# A nanobody against ribosomal protein uS5

The nanobody covers a surface where strands and a neighbouring helix present hydrophobic side chains, bordered by arginines and acidic residues. This surface belongs to the target, small ribosomal subunit protein uS5 from Pyrococcus abyssi.

Target sequence: MSQEWKEYAKRVLDEWQPKTKLGMLVKEGQITDIHEIFRKGYQIKEPEIIDVLLPEVNARENQEILDIALTVRMTDSGRRVRFRVLAAVGNRDGYVGLGIGHGREVGIAIRKAINYAKLNIIEIKRGCGSWECRCRRPHSVPFTVEGKEGSVRVKLIPGPRGLGLVIGDVGKKILRLAGIQDVWSQTLGETRTTVNFAKAVFNALYNTNKVVVTPEMIERYGIVVGRAMPASFTLE

Starting nanobody: QLQLVESGGGLVQAGGSLRLSCTASGSADAMGWFRQGPGKEREFVAVIILNNGITYYVDSVKGRFTISRDNAKNTLYLQMNSLKSEDTAVYYCAALDFADEEFSYWGKGTRVTVSS

Predicted structure:
């Protein structure tokens, strides 16, 4: 596997000039665990925060371009054509982001989409919520969750180990980036656009962490918030 | 430093076909083809995302051009079918790392001339 993302993270930490309080705390080393950002309710407004705290998201395999489209924009000087790109990023262990970027050139739109995906990173809950599987490992969703976007509704239903991802390809890519290995799904409504479906899946993942869980549920289903494994690389 | 070397350009009759190749000396996140016709600005033709194979084409070449990659040879292709005189241009291979603001690695180009 390429190690270029480790060098990129070192360069970011060295060169980055934070603009927000959170950015300063991260650069100064006062926050070193991304879980603390979500626990304290910070808003991520600089993608460099993610580059430092989740540097593995810059590995090539952890960035997925999900859709490329051309949009027409009417301006005072006439018709303008812009690229729209949908991207997802994740560490494959409890953190995933989804973003949309626009630009007059495809490369610009891609970069923006990835940066917005970093800004939209969420922390999810995982577990073993299937009655057929009692392994207490965080391979699935801990319970059924639903996400919606427009008319699209997606349910993610706990699945046993070995099931795999029973969902359309865009959903598989997002779920893999989040670290979900086994899940059933049900999709309702008009799924005409990739963007709406992707957002619905992402919103379902977001909703895993909105549910307050009891200590009994945590033990029974092996519920993990965010990472299940120690980070394989940290700066410093 | 990533190096890109194009080949396969030449003279072809309208309606004909041509396949361009681009060999890369290293890895990238995406690769694409751009072209510059006589007296015109360079324009986007096609892109492929290397880790998942998603492609996108400018409307004027959809259905006629196919971008593909041979991972074993680290080579990018552009199959151009049903060529038109408007396709006459120097064709450039380009590569993108997602961390960059834009395509930052470019080949020297290969000329394609379509005679009517």
């Amino acid at each position: 596997m390429s190690q270029e993302w480790k060098e990129y993270a070192k360069r970011v930490l060295d060169e980055w000039q934070p603009k927000t309080k959170l950015g300063m705390l991260v650069k100064e080393g006062q926050i070193t665990d991304i879980h603390e950002i979500f626990r304290k309710g910070y808003q991520i407004k600089e993608p460099e925060i993610i580059d430092v705290l989740l540097p593995e998201v810059n590995a090539r395999e952890n960035q997925e371009i999900l859709d490329i489209a051309l949009t027409v924009r009417m301006t005072d000087s006439g018709r303008r054509v812009r690229f729209r790109v949908l991207a997802a990023v994740g560490n494959r262990d409890g953190y995933v982001g989804l973003g949309i970027g626009h630009g007059r050139e495809v490369g610009i739109a891609i970069r923006k989409a990835i940066n917005y995906a970093k800004l939209n990173i969420i922390e999810i809950k995982r577990g073993c919520g299937s009655w057929e599987c009692r392994c207490r490992r965080p391979h699935s969703v801990p319970f059924t969750v639903e996400g919606k976007e427009g008319s699209v509704r997606v349910k993610l239903i706990p699945g046993p180990r070995g099931l795999g991802l029973v969902i359309g390809d865009v959903g598989k890519k997002i779920l893999r980036l989040a670290g979900i290995q086994d899940v059933w799904s049900q999709t309702l409504g008009e799924t005409r656009t990739t963007v709406n479906f992707a957002k619905a899946v992402f919103n379902a993942l977001y909703n895993t962490n909105k549910v307050v869980v009891t200590p009994e549920m945590i033990e029974r289903y092996g519920i993990v918030v965010g990472r299940a494994m120690p980070a394989s690389f940290t700066l410093e | 430093q990533l190096q890109l070397v194009e080949s396969g350009g030449g003279l072809v009759q309208a309606g004909g076909s041509l396949r361009l190749s681009c060999t890369a000396s290293g890895s990238a996140d995406a690769m694409g083809w751009f072209r510059q016709g006589p007296g015109k600005e360079r324009e986007f033709v096609a892109v492929i995302i290397l880790n998942n194979g998603i492609t996108y084409y400018v409307d004027s070449v959809k259905g006629r051009f196919t971008i593909s990659r041979d991972n074993a040879k680290n080579t990018l292709y552009l199959q151009m079918n049903s060529l038109k005189s408007e396709d006459t241009a120097v064709y450039y291979c380009a590569a993108l790392d997602f961390a960059d603001e834009e395509f930052s690695y470019w080949g020297k180009g290969t000329r394609v001339t379509v005679s009517s």

All structures here are predicted, and every effect on binding is computed from them rather than measured. Numbering runs sequentially along each chain, without an antibody scheme. Each mutation is made in the binder and compared with the running best, initially the starting nanobody.

## 1. Phe98 to Ser

Binder Phe98 lies against target Gln63, Ile65, Ile110 and Ile114, spanning strand and helix. What happens when it becomes serine?

The mutation is predicted to diminish binding greatly, and the running best stays. The mutant has no reliably modelled position on the target. A small hydroxyl side chain probably cannot replace a ring that covers this hydrophobic patch.

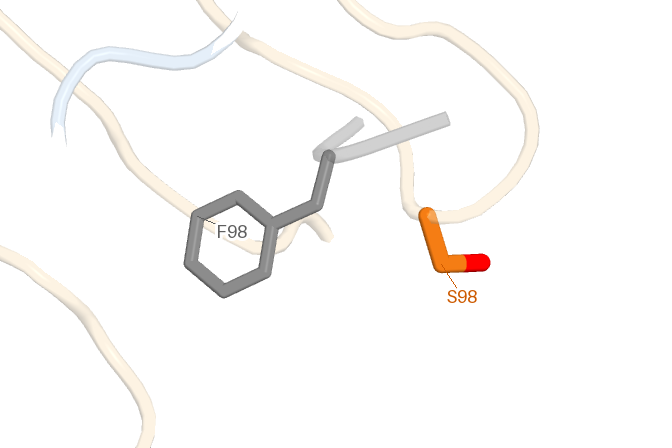
Phe98 to Ser, with the old binder laid onto the new pose; close-ups show the old side chain gray, the new one orange and any target residues blue. Here and below, any dashes link polar atoms that lie close in one sampled model; the text follows the consensus of the predictions, so the two can differ.

## 2. Ile49 to Asn

Binder Ile49 rests on target strand residues Ile65 and Ile68. How does asparagine fare in its place?

Predicted binding is sharply diminished, so isoleucine stays. The modelled complex is too uncertain to give contacts. Since the two side chains are similar in size, the likely problem is placing a polar amide against hydrocarbon.

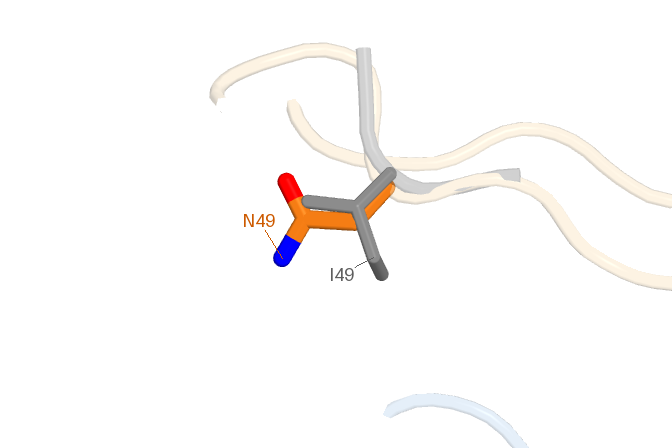
Ile49 to Asn, with the old binder superimposed on the new pose.

## 3. Leu96 to Ile

Binder Leu96 sits against Gly107 in the target helix. What does its isomer, isoleucine, do here?

It is predicted to diminish binding and is not kept. No dependable arrangement of the complex emerges. Glycine allows a close approach to the helix, and branching nearer the binder's backbone may spoil that fit.

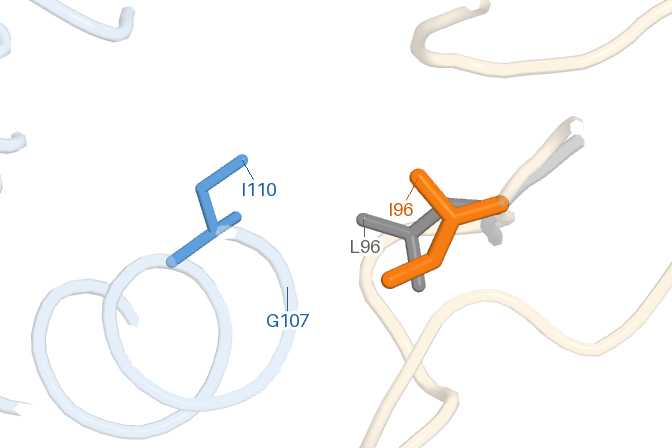
Leu96 to Ile, with target Gly107 and Ile110.

## 4. Asp29 to Glu

Binder Asp29 touches target loop residue Arg60 and forms a salt bridge with it. What follows from lengthening it to glutamate?

Binding is predicted to diminish, so aspartate remains. Glu29 keeps the salt bridge. Elsewhere, binder Glu102 meets target Ile108, while binder Ile54 leaves target Leu66. The longer side chain may shift the binder, though the contacts give no clear explanation.

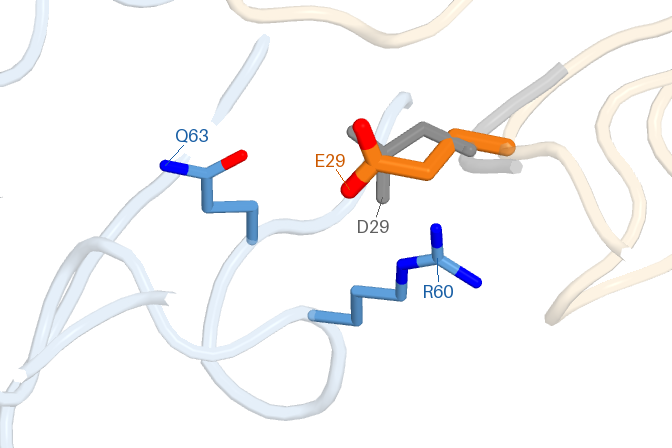
Asp29 to Glu, with target Arg60 and Gln63.

## 5. Tyr56 to Asn

Binder Tyr56 spreads over target Ile68, Ala69, Leu70 and Phe83. What is the effect of asparagine?

This mutation is predicted to diminish binding and is dropped. Asn56 touches target Ile68 and Leu70 and hydrogen-bonds to the Ile68 backbone, while binder Phe44 reaches Leu70. However, binder Asn51 and Asn52 lose hydrogen bonds to the target's Gln63 backbone and Glu64, respectively. The new bond may come at their expense.

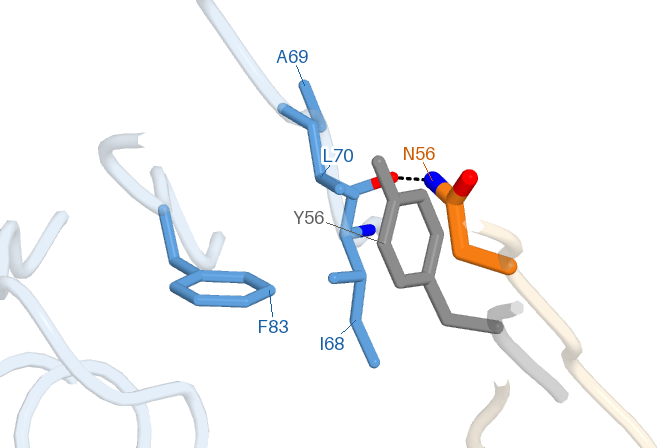
Tyr56 to Asn, with target Ile68, Ala69, Leu70 and Phe83.

## 6. Phe98 to Leu

Binder Phe98 contacts target Gln63, Ile65, Ile110 and Ile114. How does leucine, also hydrophobic, compare?

Leucine is predicted to diminish binding severely, and phenylalanine stays. The mutant cannot be placed on the target with confidence. Hydrophobicity alone seems insufficient, suggesting that the ring's size or flat shape matters.

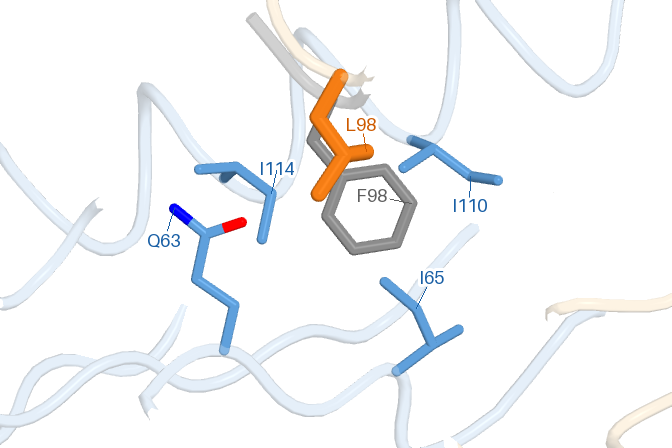
Phe98 to Leu, with target Gln63, Ile65, Ile110 and Ile114.

## 7. Asp97 to Asn

Binder Asp97 forms a salt bridge with target Arg60. What happens when asparagine removes the charge?

The mutation is predicted to boost binding slightly, and this mutant becomes the running best. Asn97 hydrogen-bonds to Arg60 instead. Binder Asp29 already pairs with that arginine, so a second carboxylate may add little while costing more to strip of water.

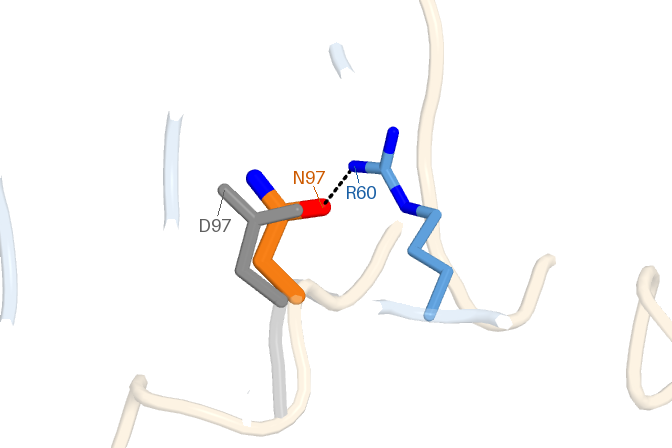
Asp97 to Asn, with target Arg60.

## 8. Asn97 to Tyr

Binder Asn97 now hydrogen-bonds to target Arg60. How does a bulky tyrosine perform there?

Predicted binding is essentially unchanged, so asparagine stays. Tyr97 only grazes Arg60, while the backbone of binder Phe98 gains a hydrogen bond to target Arg111. These changes may offset each other, or the bond to Arg60 may matter little.

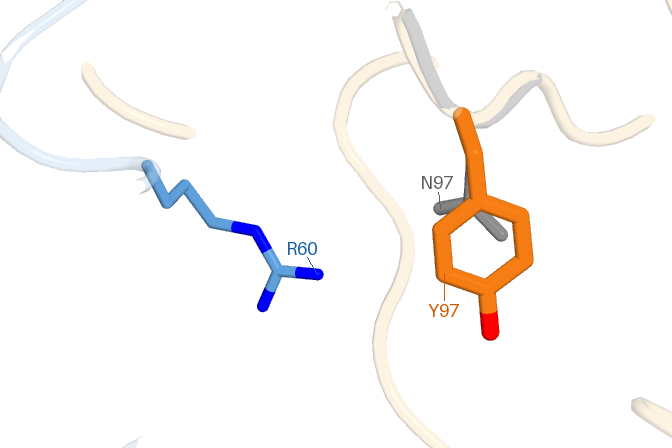
Asn97 to Tyr, with target Arg60.

## 9. Ile54 to Leu

Binder Ile54 leans on target strand residue Leu66. What comes of moving its branch point to make leucine?

This is predicted to boost binding greatly, and Leu54 joins Asn97 in the running best. The side chain trades target Leu66 for Ile65, Asp67 and Ile68. With hydrophobicity scarcely changed, shape is the likely cause: leucine seems to fit along the strand, beside binder Ile49.

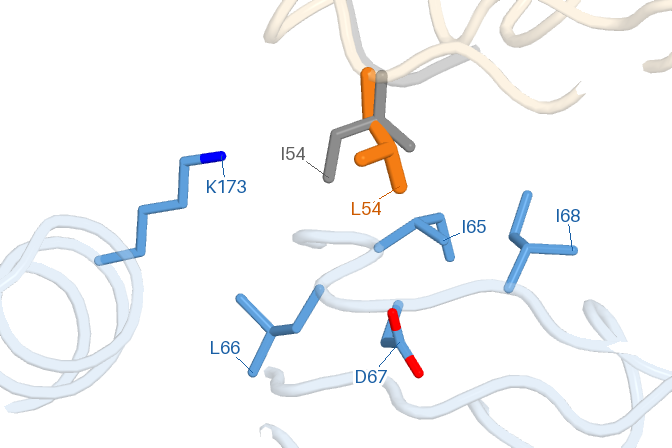
Ile54 to Leu, with target Ile65, Leu66, Asp67, Ile68 and Lys173.

## 10. Asn52 to Glu

Binder Asn52 hydrogen-bonds to target Glu64 and the backbone of Ile65. What does glutamate do in this setting?

It is predicted to diminish binding, so asparagine is retained. Glu52 keeps the backbone bond and forms a salt bridge with target Arg60, but lies near the negative Glu64. Binder Ser27 and Asn51 also lose hydrogen bonds to Arg60. Repulsion and lost bonds probably outweigh the gains, which include a salt bridge between binder Glu101 and target Arg111.

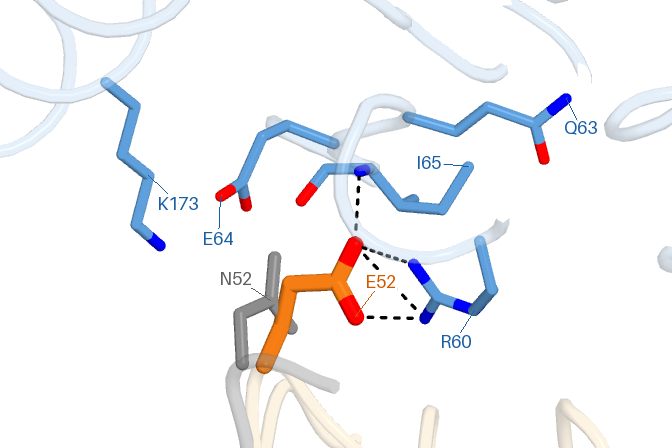
Asn52 to Glu, with target Arg60, Gln63, Glu64, Ile65 and Lys173.

## 11. Phe98 to Tyr

The ring of binder Phe98 meets target Gln63, Ile65, Ile110 and Ile114. What if it carries a hydroxyl?

Modelled binding holds about level, and the running best keeps phenylalanine. Tyr98 touches the same residues and adds a backbone hydrogen bond to target Arg111, while binder Ser27 loses its bond to target Arg60. Set beside serine and leucine, this suggests that the aromatic ring is what counts.

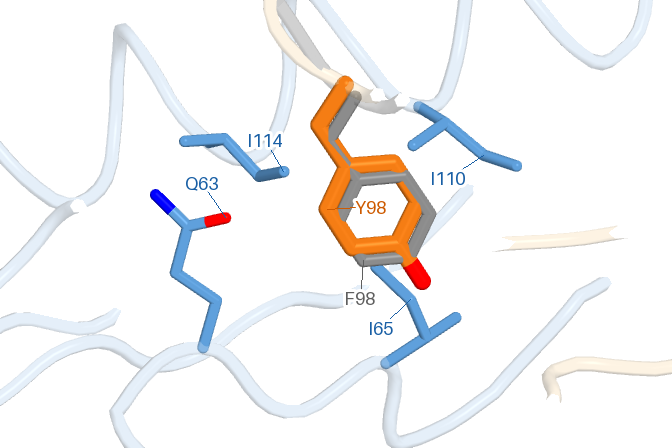
Phe98 to Tyr, with target Gln63, Ile65, Ile110 and Ile114.

## 12. Leu54 to Met

Binder Leu54 lies along target Ile65, Asp67 and Ile68. How does the longer, unbranched methionine compare?

Methionine is predicted to diminish binding, so leucine stays. Met54 keeps those neighbours and adds target Leu66, and the binder's Phe98 backbone bonds to target Arg111. Binder Ile49, however, loses target Ile68. A flexible chain may touch more residues while fitting less snugly and disturbing adjacent packing.

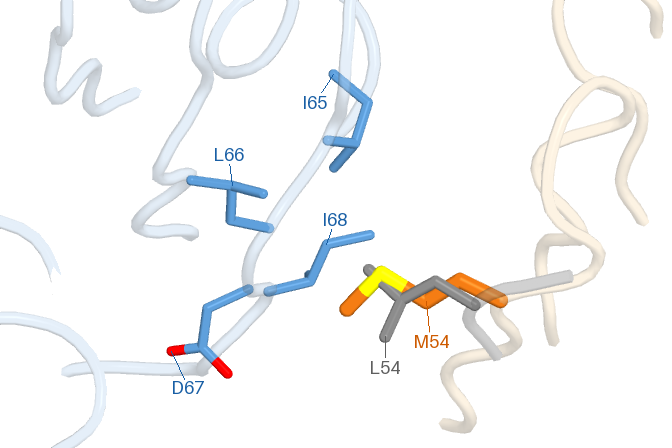
Leu54 to Met, with target Ile65, Leu66, Asp67 and Ile68.

## 13. Glu101 to Pro

Binder Glu101 shares a backbone-to-backbone hydrogen bond with target helix residue Ile108. What is the effect of proline?

Predicted binding diminishes, and the mutant is set aside. Pro101 instead touches target Arg111 and bonds to it through the backbone, while binder Tyr56 loses target Phe83. Proline restricts the backbone and lacks an amide hydrogen, which plausibly explains losing the bond to Ile108.

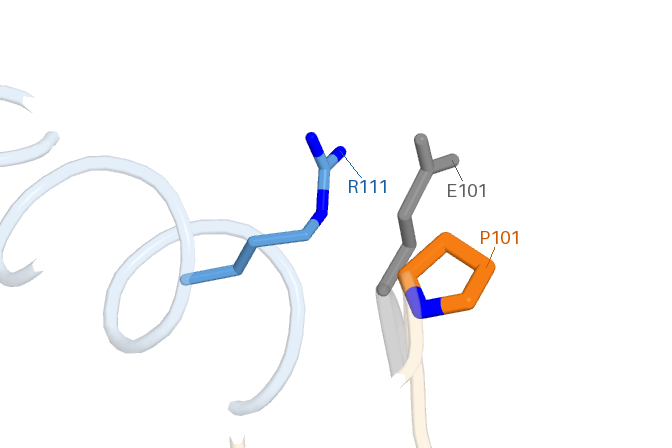
Glu101 to Pro, with target Arg111.

## 14. Asn97 to Tyr

Binder Asn97 still hydrogen-bonds to target Arg60. How does tyrosine fare now that the binder carries Leu54?

The mutation is predicted to leave binding much the same, and asparagine remains. Tyr97 makes only glancing contact with Arg60, which also loses its hydrogen bond from binder Ser27 and its packing against binder Asp29. A hydrogen bond from position 97 appears dispensable.

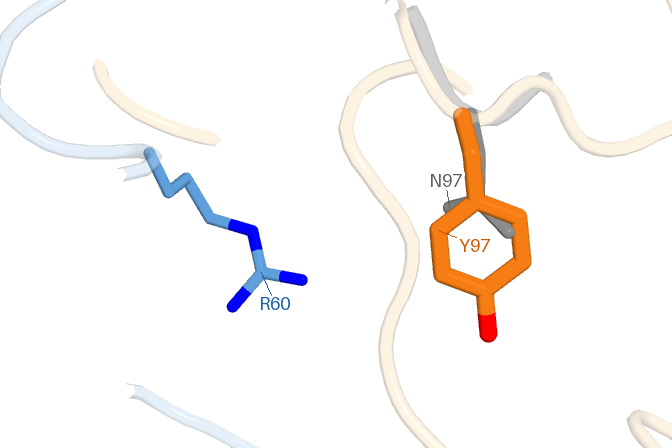
Asn97 to Tyr, shown beside target Arg60.

## 15. Phe98 to Asn

Binder Phe98 touches the target's polar Gln63 as well as Ile65, Ile110 and Ile114. What happens with an amide side chain?

Binding is predicted to diminish greatly, so the ring stays. Asn98 hydrogen-bonds to Gln63 and still touches Ile114, but loses Ile65 and Ile110. New polar contacts elsewhere, with target Arg60 and Arg111, apparently cannot repay the lost hydrophobic packing.

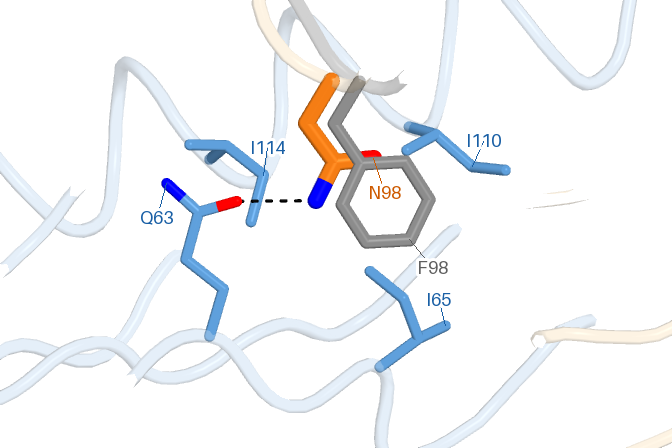
Phe98 to Asn, with target Gln63, Ile65, Ile110 and Ile114.

## 16. Tyr56 to Ala

Binder Tyr56 covers target Ile68, Ala69, Leu70 and Phe83, and now also hydrogen-bonds to the Leu70 backbone. What follows from trimming it to alanine?

Alanine is predicted to boost binding slightly and enters the running best. Ala56 touches only Ile68, and binder Phe44 picks up Leu70. The asparagine mutant gains that Phe44 contact too, so it cannot be the whole explanation. Alanine may differ by sparing the hydrogen bonds of binder Asn51 and Asn52.

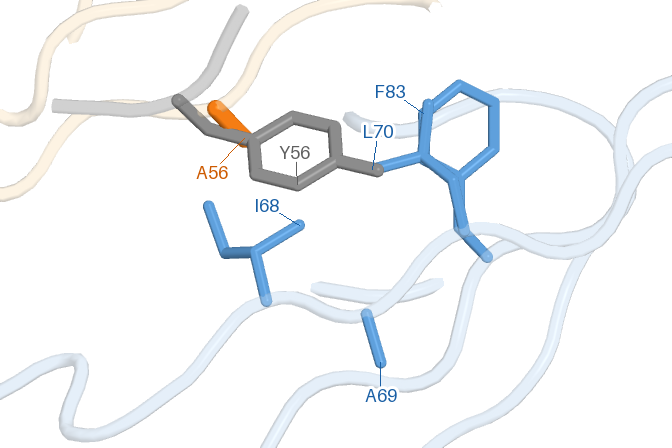
Tyr56 to Ala, with target Ile68, Ala69, Leu70 and Phe83.

## 17. Glu101 to Asp

Binder Glu101 bonds to the backbone of target Ile108 and rests against Arg111. How does the shorter aspartate compare?

Predicted binding hardly moves, and glutamate stays. Asp101 forms a salt bridge with Arg111 but gives up the Ile108 bond. Binder Ala99 loses its backbone bond to Arg111, while binder Leu54 gains target Leu66. The gains and losses seem to cancel.

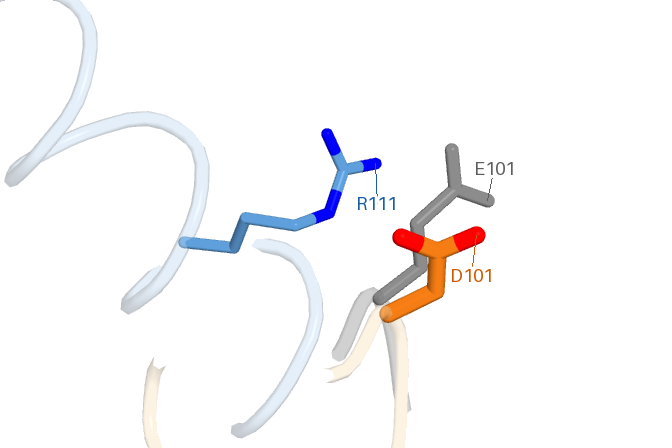
Glu101 to Asp, with target Arg111.

## 18. Ala28 to Gln

Binder Ala28 just brushes target Arg60. What does the longer, polar glutamine do?

No appreciable change in binding is predicted, so alanine remains. Gln28 makes equally little contact with Arg60, and binder Ala99 loses its backbone bond to target Arg111. This side chain probably contributes little to the interface.

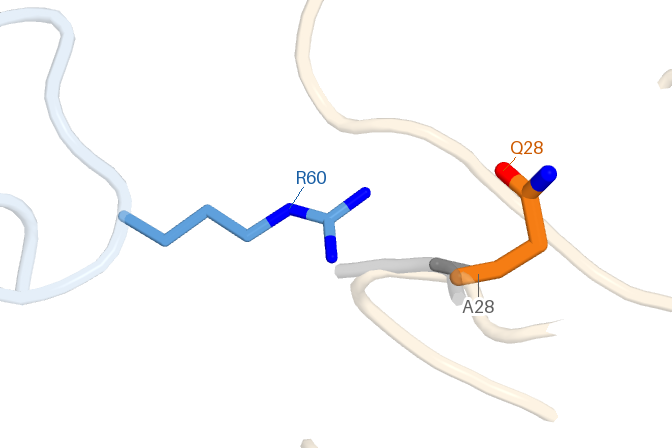
Ala28 to Gln, with target Arg60.

## What the target wants from a binder

The best design overall carries Ile54 to Leu, Tyr56 to Ala and Asp97 to Asn. Together they are predicted to boost binding greatly over the start, with a confidently modelled interface; Leu54 supplies the largest step.

Final nanobody: QLQLVESGGGLVQAGGSLRLSCTASGSADAMGWFRQGPGKEREFVAVIILNNGLTAYVDSVKGRFTISRDNAKNTLYLQMNSLKSEDTAVYYCAALNFADEEFSYWGKGTRVTVSS

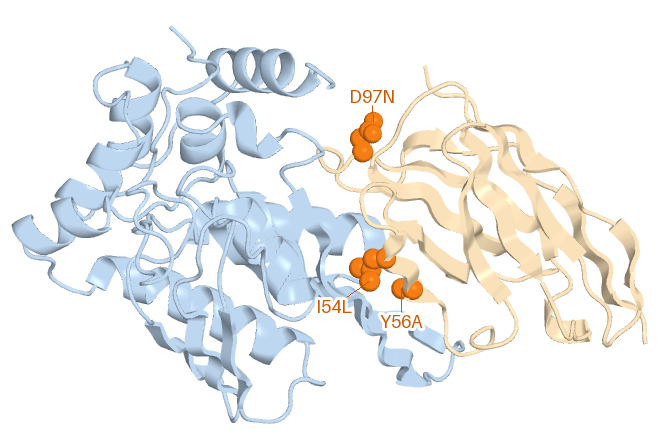
The whole final complex, with the target pale blue, the binder pale orange and side chains that differ from the start as orange spheres.

The predictions favor a closely fitted hydrophobic centre. Binder position 98 needs an aromatic ring, phenylalanine or tyrosine, over target Ile65, Ile110 and Ile114. Binder Ile49 and Leu54 cover target Ile65 and Ile68, and binder Leu96 meets target Gly107. Leucine is preferred to isoleucine at both 54 and 96, and to methionine at 54. Alanine suffices at 56, with binder Phe44 covering target Leu70 and Phe83.

Around this centre, the predictions favor binder Asp29 paired with target Arg60, and binder Asn52 bonded to target Glu64 and the Ile65 backbone. They lean slightly toward a neutral residue at binder position 97 and accept either acid at 101. They argue against small polar residues at 49 or 98, leucine at 98, asparagine at 56, glutamate at 29 or 52, and proline at 101.